Engineer: The target is the tail terminator from Mycobacteriaceae: MTVELYDLEAPDLEDFTACWLQPLVRASTDHNVNDGFPFVLVQRITGSEYPDCGMADEIVQLDIMDNDPQSASRLHRKVHRRMLYLARYAVDVEMSDGSIANADYVRPTLLPQRMDYTNDLIIRYVARYQMGLSYVAAT

The starting antibody Fv is: VH: QVQLKESGPGILQPSQTLSLTCSFSGFDDFFFSAGVSWIRQPSGKGLEWLAHIDFDDDKDYNPSLKSRLKISKDTSNNQVFLKITSVDTADTATYYCVQTIDDYWGQGTSVTVSS VL: DIVLTQSPGSLAVSLGQRATISCRASESVDDYGLIFLHWYQQKPGQPPKLLIYRGSKRESGIPDRFSGSGSRTDFTLTINPVEADDVATYYCQQIRDFPWTFGAGTKLEIK

Structure prediction before any mutation:
């Protein structure tokens, strides 16, 4: 049982999300913001999962950051709609290792909202999405 | 089942303010993640997008009508509102509300601006 | 504004024949790997009904005789074979950018 459960790992939620967003905006899991703006930081949110069925491990946080208020306003709306299109349009996403996955569902758990940031010149929107991911089986 | 229903005054006079209400039901989490648009159609003519209100109260307006349009929402009552000020006969149309990610349309409400 | 030009404005087609409706956009409606062009059918007294999304994807419950093709600026809706129930006006719509816009419509009739 234990070995078989190890072999059934879900797709990497952070990589999947970053790859999906990459054409729209630079997105990575790196906390370093010195790479310029606009930028989306993608982080998996780990909550209590014992004896959880793993649902909390399926939440990603997006930090949508920009140095221009009008650009940030347009971008966070585009990012949010792009996230919702994953399930609506059953989109297959090629991940960084070449594997292909899609989202069975996308459920916003925190709608994009403006948050203060320590540097007043940086505009920050935070959003969270719960997603169930599956590898695309070979046809 | 998701349902949207428009309501409005039916008939009004030029220079008055048109007030429209979209009431919706059958949503769970999806309403909080999706926006609502208003679209109108004069009889026998094409479709014109008017306004959109997003999940976070962000709003967009058709630029040709922007000075006359106001969109708002009341999430506790599952309603979205559109106001059009200073109407004239060109505002005579069927008005639809649309939930935009899943493309659910209401049945439309007919509005006539009589001279 | 992205202008959508539909042609023809109307067409009459015999039952069982093919109908072809064109939609041309004034600028690309592709955005970062997604096509933001939809096709609607509208019968009198009814709201528009989504037929085709993302240029070529059939909405649930839409018969196989409806198909969409194209990308960027040039799109086609094909109805083959045409049936009596297909008498309607057809609209293309873009949702790539605000303001969201529609084509002027194409009225399909049976000859």
């Amino acid at each position: 049982m234990t070995v078989e459960l190890y072999d059934l790992e879900a797709p990497d939620l952070e990589d999947f999300t970053a790859c999906w967003l990459q054409p729209l905006v630079r997105a990575s899991t790196d906390h370093n913001v010195n790479d310029g703006f606009p930028f989306v930081l993608v982080q998996r949110i780990t909550g209590s999962e014992y004896p959880d069925c793993g649902m909390a491990d399926e939440i990603v946080q997006l930090d949508i950051m920009d140095n221009d208020p009008q650009s940030a306003s347009r971008l966070h709306r585009k990012v949010h709609r792009r996230m919702l299109y994953l399930a609506r349009y059953a989109v297959d996403v090629e991940m960084s290792d070449g594997s292909i996955a899609n989202a069975d569902y996308v459920r916003p758990t925190l709608l994009p909202q403006r948050m203060d940031y320590t540097n007043d010149l940086i505009i920050r929107y935070v959003a969270r999405y719960q997603m169930g991911l599956s590898y695309v089986a070979a046809t | 089942q998701v349902q949207l229903k428009e309501s409005g005054p039916g008939i009004l006079q030029p220079s008055q303010t048109l007030s429209l209400t979209c009431s919706f039901s059958g949503f769970d989490d999806f309403f909080f993640s999706a926006g609502v648009s208003w679209i109108r159609q004069p009889s026998g003519k094409g479709l014109e997008w008017l306004a959109h209100i997003d999940f976070d109260d962000d709003k967009d307006y058709n630029p040709s009508l922007k000075s006359r349009l106001k969109i708002s929402k009341d999430t506790s009552n599952n309603q979205v509102f559109l106001k059009i000020t200073s109407v004239d006969t060109a505002d005579t149309a069927t008005y639809y509300c649309v939930q935009t990610i899943d493309d659910y349309w209401g049945q439309g409400t007919s509005v006539t601006v009589s001279s | 504004d992205i202008v959508l030009t539909q042609s023809p404005g109307s067409l009459a087609v015999s039952l069982g024949q093919r109908a072809t409706i064109s939609c041309r956009a004034s600028e690309s409606v592709d955005d970062y790997g997604l096509i933001f062009l939809h096709w609607y059918q509208q019968k009198p007294g009814q709201p528009p009904k989504l037929l085709i999304y993302r240029g070529s994807k059939r909405e649930s419950g839409i018969p196989d005789r409806f198909s969409g093709s194209g990308s960027r600026t040039d799109f086609t809706l094909t109805i083959n074979p045409v049936e009596a129930d297909d008498v309607a006006t057809y609209y293309c719509q873009q949702i790539r950018d605000f303001p969201w816009t529609f084509g002027a419509g194409t009225k399909l009739e049976i000859k």

Where does it sit?

Analyst: Mainly along the target helix from H76 to Y89, rich in arginines and aromatic rings, with W20, P23 and L24 on one flank and R107, P108, L111 and P112 on the other. Antibody residues carry HC or LC for heavy or light chain, numbered sequentially along each; unprefixed residues are the target's. All structures and outcomes here are computed, with no experiment behind them. Each round starts from the template, the best design so far.

Engineer: Is HC F32Y with LC D97F likely to harm binding?

Analyst: Yes, likely very harmful. Neither original residue has a steady target contact, yet adding a hydroxyl in CDR-H1 and trading an acid for a ring in CDR-L3 leaves no reliable placement. The contacts don't explain why.

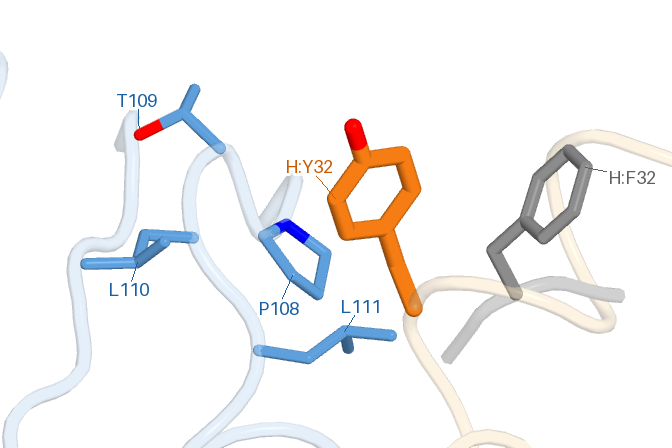
HC F32Y overlaid on the earlier pose near target P108 to L111, with the old side chain gray, the new orange and target residues blue. Only one of the repeated predictions is pictured each time, with dashes for its possible hydrogen bonds; the text follows the consensus of the predictions, so the two can differ.

Engineer: What happens if we go with HC F32Q, HC D60T, LC Y32F and LC F98P?

Analyst: Predicted binding gets much weaker, and the pose becomes uncertain. Threonine cannot keep HC D60's salt bridge to R77, a plausible cost. Phenylalanine could still lie against P23 and L24 as LC Y32 does, but the four effects can't be separated.

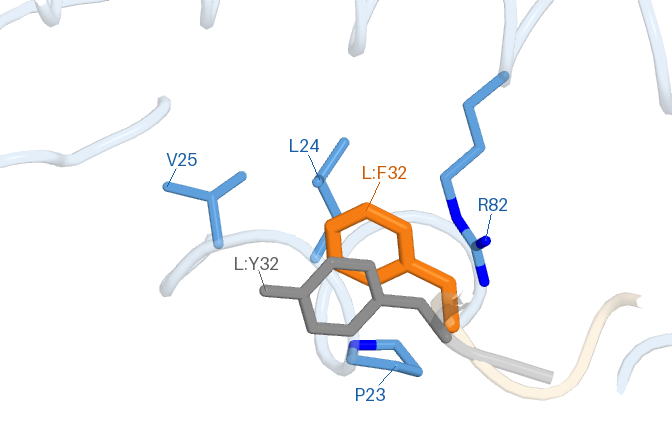
LC Y32F overlaid on the earlier pose near target P23, L24, V25 and R82.

Engineer: Does HC F30N with HC T100D improve or worsen binding?

Analyst: It improves predicted binding, and both enter the template. HC F30 has no steady partner, while the smaller, polar asparagine rests against R107. HC position 100 makes no lasting contact either way. Its new negative charge may suit this basic site, so neither change earns sole credit.

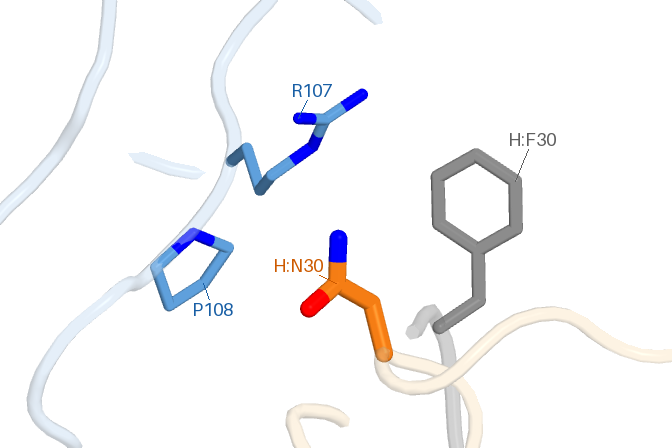
HC F30N beside target R107 and P108.

Engineer: Estimate whether HC N30F with HC F55W improves, impairs or maintains binding.

Analyst: Likely maintains it, so the template stays. The reversion gives up the R107 contact. Tryptophan keeps HC F55's contacts with H76, H80, L111 and P112, reaches R77, and hydrogen-bonds to the P112 backbone, which a phenyl ring cannot. A gain and a loss may cancel.

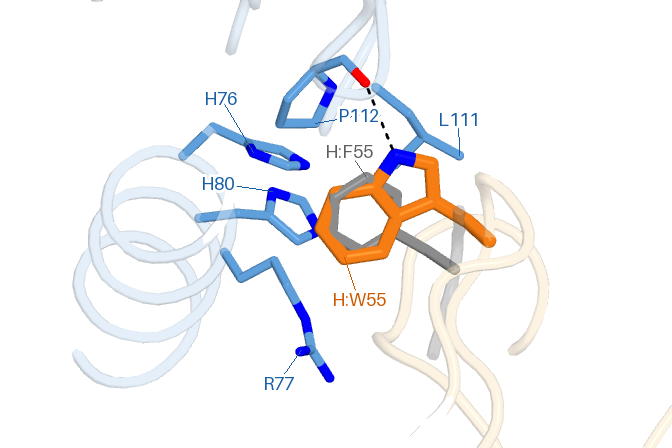
HC F55W among target H76, R77, H80, L111 and P112.

Engineer: Evaluate HC D29E: better binder, worse or equivalent?

Analyst: Equivalent in the prediction, and not kept. HC D29 pairs with R107 in the starting design but no longer in the template. The longer glutamate restores that salt bridge, apparently to little benefit, perhaps because water competes for both charges.

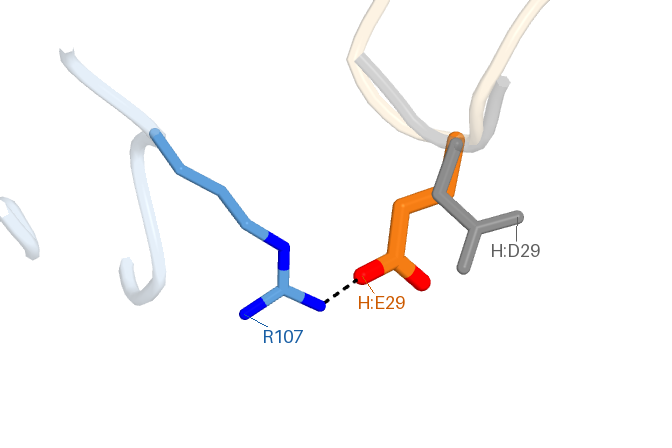
HC D29E beside target R107.

Engineer: Would ordering HC F55A with LC L34Q give me a better binder?

Analyst: No, a far worse one is expected, with no dependable pose. Alanine removes the ring lying against H76, H80, L111 and P112, and glutamine puts a polar amide where LC L34 meets W20 and Y85. Either loss of hydrophobic packing could be responsible.

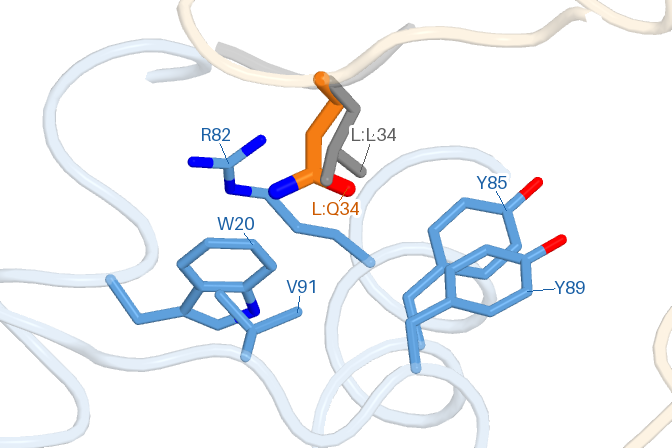
LC L34Q overlaid on the earlier pose near target W20, R82, Y85, Y89 and V91.

Engineer: Is HC N30E with HC I101Y likely to be harmful?

Analyst: Yes, likely by a wide margin. HC E30 leaves R107 and only grazes V106 and P108. HC I101 fits against L84, Y85 and R88; tyrosine keeps the backbone hydrogen bond to R88 but shifts its packing from R88 to R81, where it also hydrogen-bonds. HC F55 loses H76 too, suggesting the bulkier ring may nudge the interface out of register.

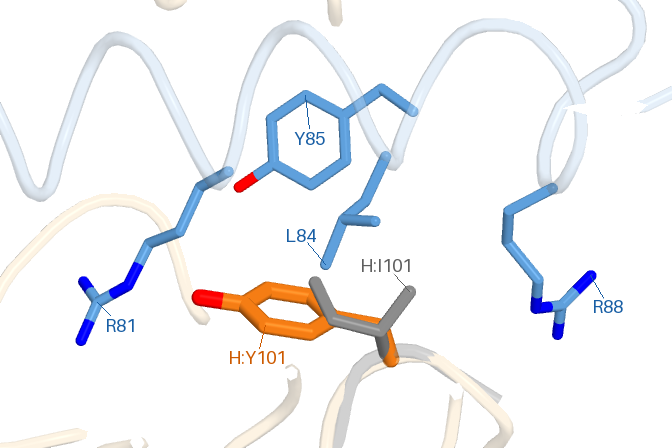
HC I101Y among target R81, L84, Y85 and R88.

Engineer: What happens with HC S33Y, HC A34I, HC F55K and HC I101Y?

Analyst: Modelled binding gets far weaker, and no clear docking emerges. Small residues beside H80 and L84 grow bulky, HC I101 again becomes a ring, and lysine replaces HC F55 near the positive R77. Crowding and repulsion are both plausible.

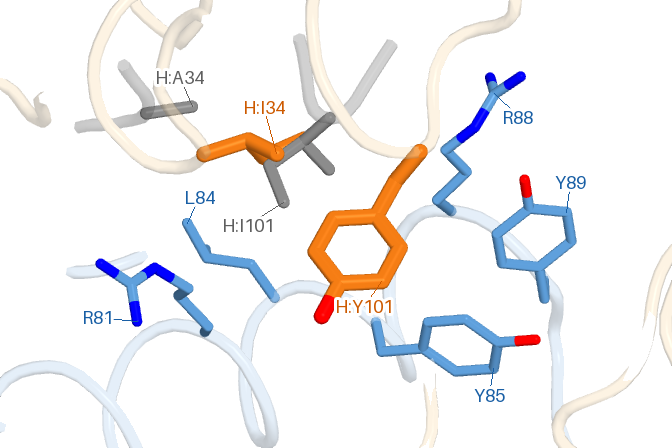
HC I101Y and HC A34I with target R81, L84, Y85, R88 and Y89.

Engineer: Can you tell me whether LC Y32W with LC F36L improves or worsens binding?

Analyst: Neither; the prediction looks neutral, and the template stands. Tryptophan still covers P23 and L24 and keeps the backbone hydrogen bond to R82, while leucine still meets Y85. LC D31 gains a backbone hydrogen bond to R82, possibly offset by HC F55 losing H76 and HC D103 losing its bridge to R88.

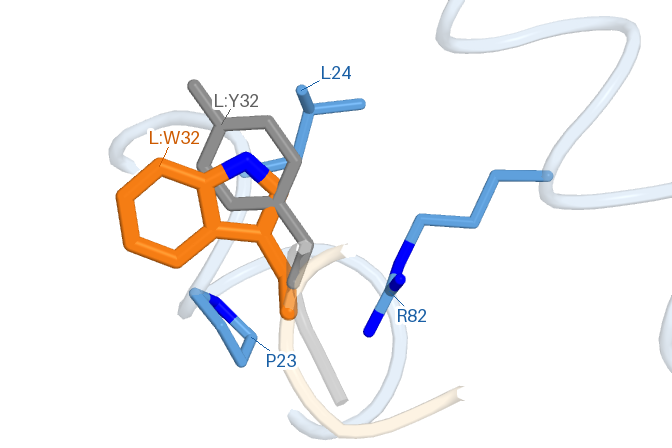
LC Y32W beside target P23, L24 and R82.

Engineer: What's your estimate for HC D58H: improves, impairs or maintains?

Analyst: Likely improves, and it joins the template. Histidine gives up the aspartate's salt bridge to R77 but stays against that arginine, and HC D56 takes over the bridge. Thinning this loop's cluster of acids may let the remaining ones pair more favorably.

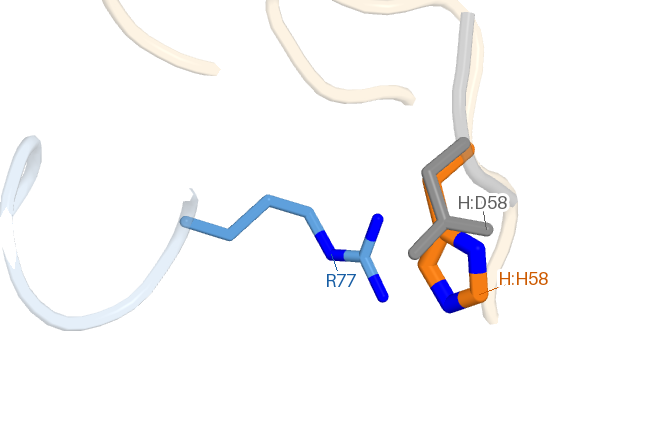
HC D58H beside target R77.

Engineer: Is HC D103N better, worse or equivalent?

Analyst: Computed as equivalent, so it isn't adopted. The salt bridge to R88 fades to a glancing contact with the neutral amide. LC E59 also pairs with R88, which may make this acid dispensable.

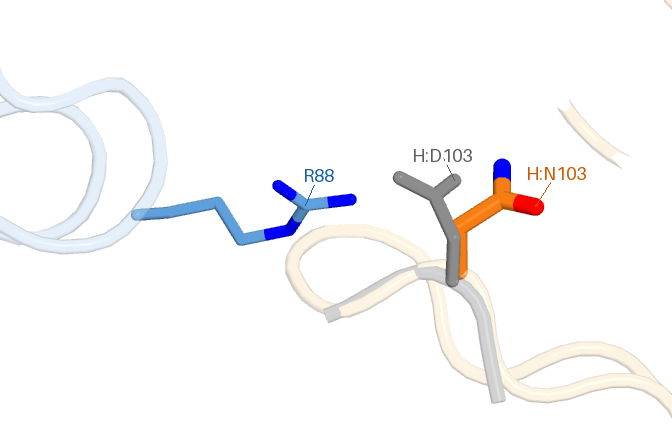
HC D103N beside target R88.

Engineer: Would LC L34Y with LC E59N give me a better binder than I have now?

Analyst: No, a much worse one is predicted, without a settled pose. Tyrosine may be too large for LC L34's place by W20 and Y85, and asparagine removes the charge LC E59 offers R88. Either could matter.

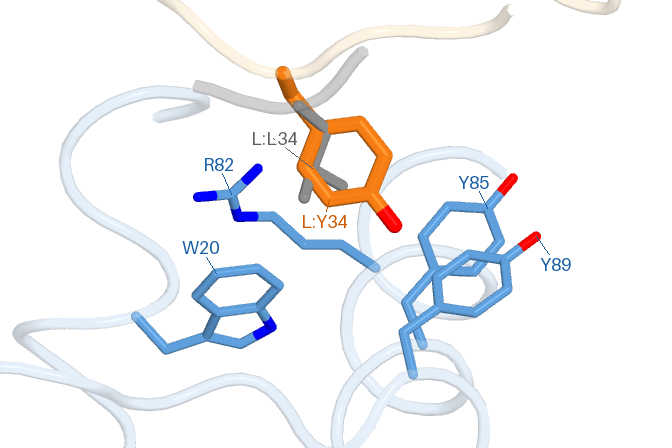
LC L34Y overlaid on the earlier pose near target W20, R82, Y85 and Y89.

Engineer: Is HC F55W with LC Y32D likely to hurt?

Analyst: Yes, likely harmful. Tryptophan again adds its bond to the P112 backbone, though HC D56 stops packing against R77. LC D32 keeps P23 and the backbone bond to R82 but loses L24. Since HC F55W appears earlier in a neutral pair, suspicion leans toward the lost LC ring.

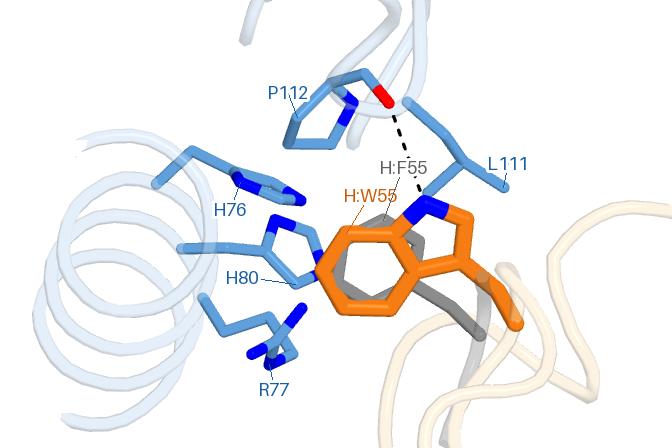
HC F55W with target H76, R77, H80, L111 and P112.

Engineer: What happens if we take HC D56Q, HC H58W, LC Y32M and LC E59Q?

Analyst: Expected binding drops sharply, and the antibody can't be placed reliably. The glutamines remove the charges pairing with R77 and R88, a reasonable explanation, although extra bulk beside R77 and losing the ring over P23 and L24 may contribute.

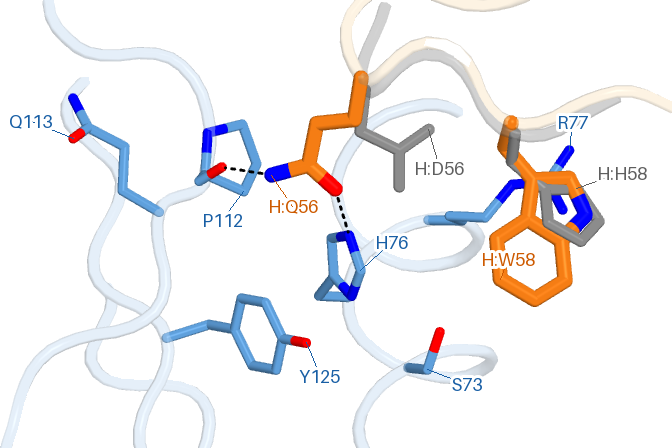
HC D56Q and HC H58W with target residues including H76, R77 and P112.

Engineer: Do HC S33A, HC D54E, LC F36L and LC W100E improve or worsen binding?

Analyst: They improve it in the prediction, and all four enter the template. HC A33 keeps the hydrogen bond to H80, which uses its backbone and needs no hydroxyl. HC E54 leaves R77 but still bridges to R81, and LC L36 reaches Y89 as well as Y85. LC position 100 has no steady contact before or after. Elsewhere, HC N30 bonds to the P108 backbone and LC H38 meets Y89. A closer fit around Y89 may help, but no change is isolated.

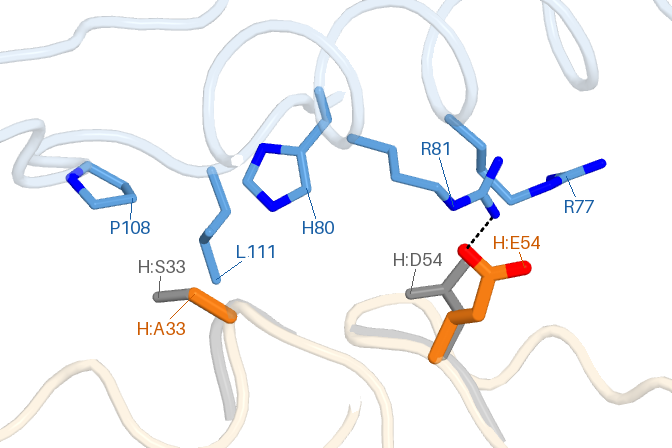
HC S33A and HC D54E with target R77, H80, R81, P108 and L111.

Engineer: Estimate the effect of HC F55I, HC D56F, HC I101L and LC L36F.

Analyst: They likely impair binding severely, leaving the pose unresolved. The ring by H80 goes, as does the acid serving H76 and R77. Leucine branches differently from isoleucine against L84 and Y85, and the LC reversion may surrender Y89. The blame could be shared.

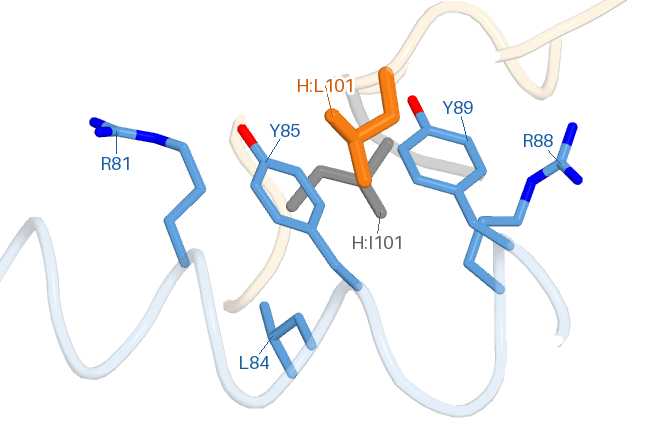
HC I101L overlaid on the earlier pose near target R81, L84, Y85, R88 and Y89.

Engineer: Evaluate HC A33G, HC F55L, HC D56Q and LC I95E.

Analyst: A far worse binder by prediction, with no trustworthy placement. Glycine may loosen the backbone that bonds to H80, leucine lacks HC F55's flat face, and glutamine cannot form a salt bridge with R77. LC I95 only brushes Y89, though a charge there might also cost something.

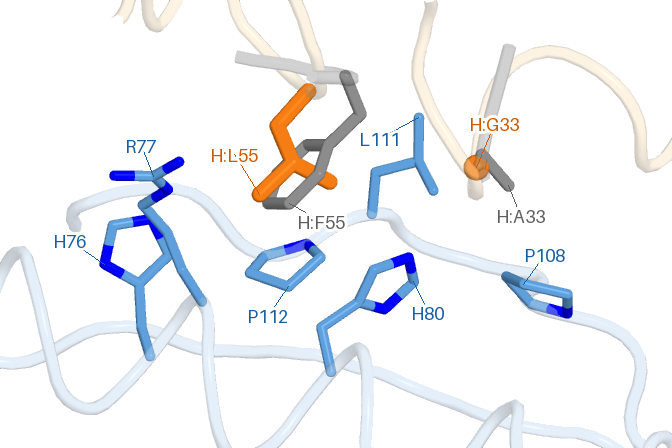
HC F55L and HC A33G with target H76, R77, H80, P108, L111 and P112.

Engineer: Which design comes out best?

Analyst: The one carrying HC F30N, HC S33A, HC D54E, HC D58H, HC T100D, LC F36L and LC W100E. Its interface is confidently modelled, and it is predicted to bind far better than the start: VH: QVQLKESGPGILQPSQTLSLTCSFSGFDDNFFAAGVSWIRQPSGKGLEWLAHIEFDDHKDYNPSLKSRLKISKDTSNNQVFLKITSVDTADTATYYCVQDIDDYWGQGTSVTVSS VL: DIVLTQSPGSLAVSLGQRATISCRASESVDDYGLILLHWYQQKPGQPPKLLIYRGSKRESGIPDRFSGSGSRTDFTLTINPVEADDVATYYCQQIRDFPETFGAGTKLEIK

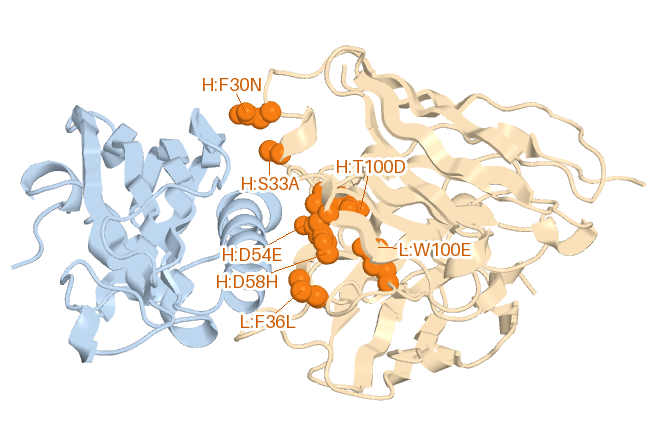
The final complex, with the target pale blue, the binder pale orange and side chains that differ from the start as orange spheres.

Engineer: So what does this target want from a binder?

Analyst: The predictions favor hydrophobic contacts bordered by well-placed acids. That means an aromatic ring at HC 55 between H76, H80, L111 and P112, isoleucine at HC 101 against L84, Y85 and R88, and an aromatic at LC 32 over P23 and L24. Leucines at LC 34 and LC 36 meet Y85, while LC H38, LC Y53 and LC R54 surround Y89.

Acids at HC 54, HC 56 and LC 59 pair with R81, R77 and R88 respectively, supported by asparagine at HC 30, a small residue at HC 33 and histidine at HC 58. More salt bridges don't automatically improve predicted binding.

The predictions disfavor removing the ring at HC 55, putting tyrosine at HC 101, replacing LC L34, or neutralizing HC D56 or LC E59. Those warnings all come from combined changes, so each remains an inference.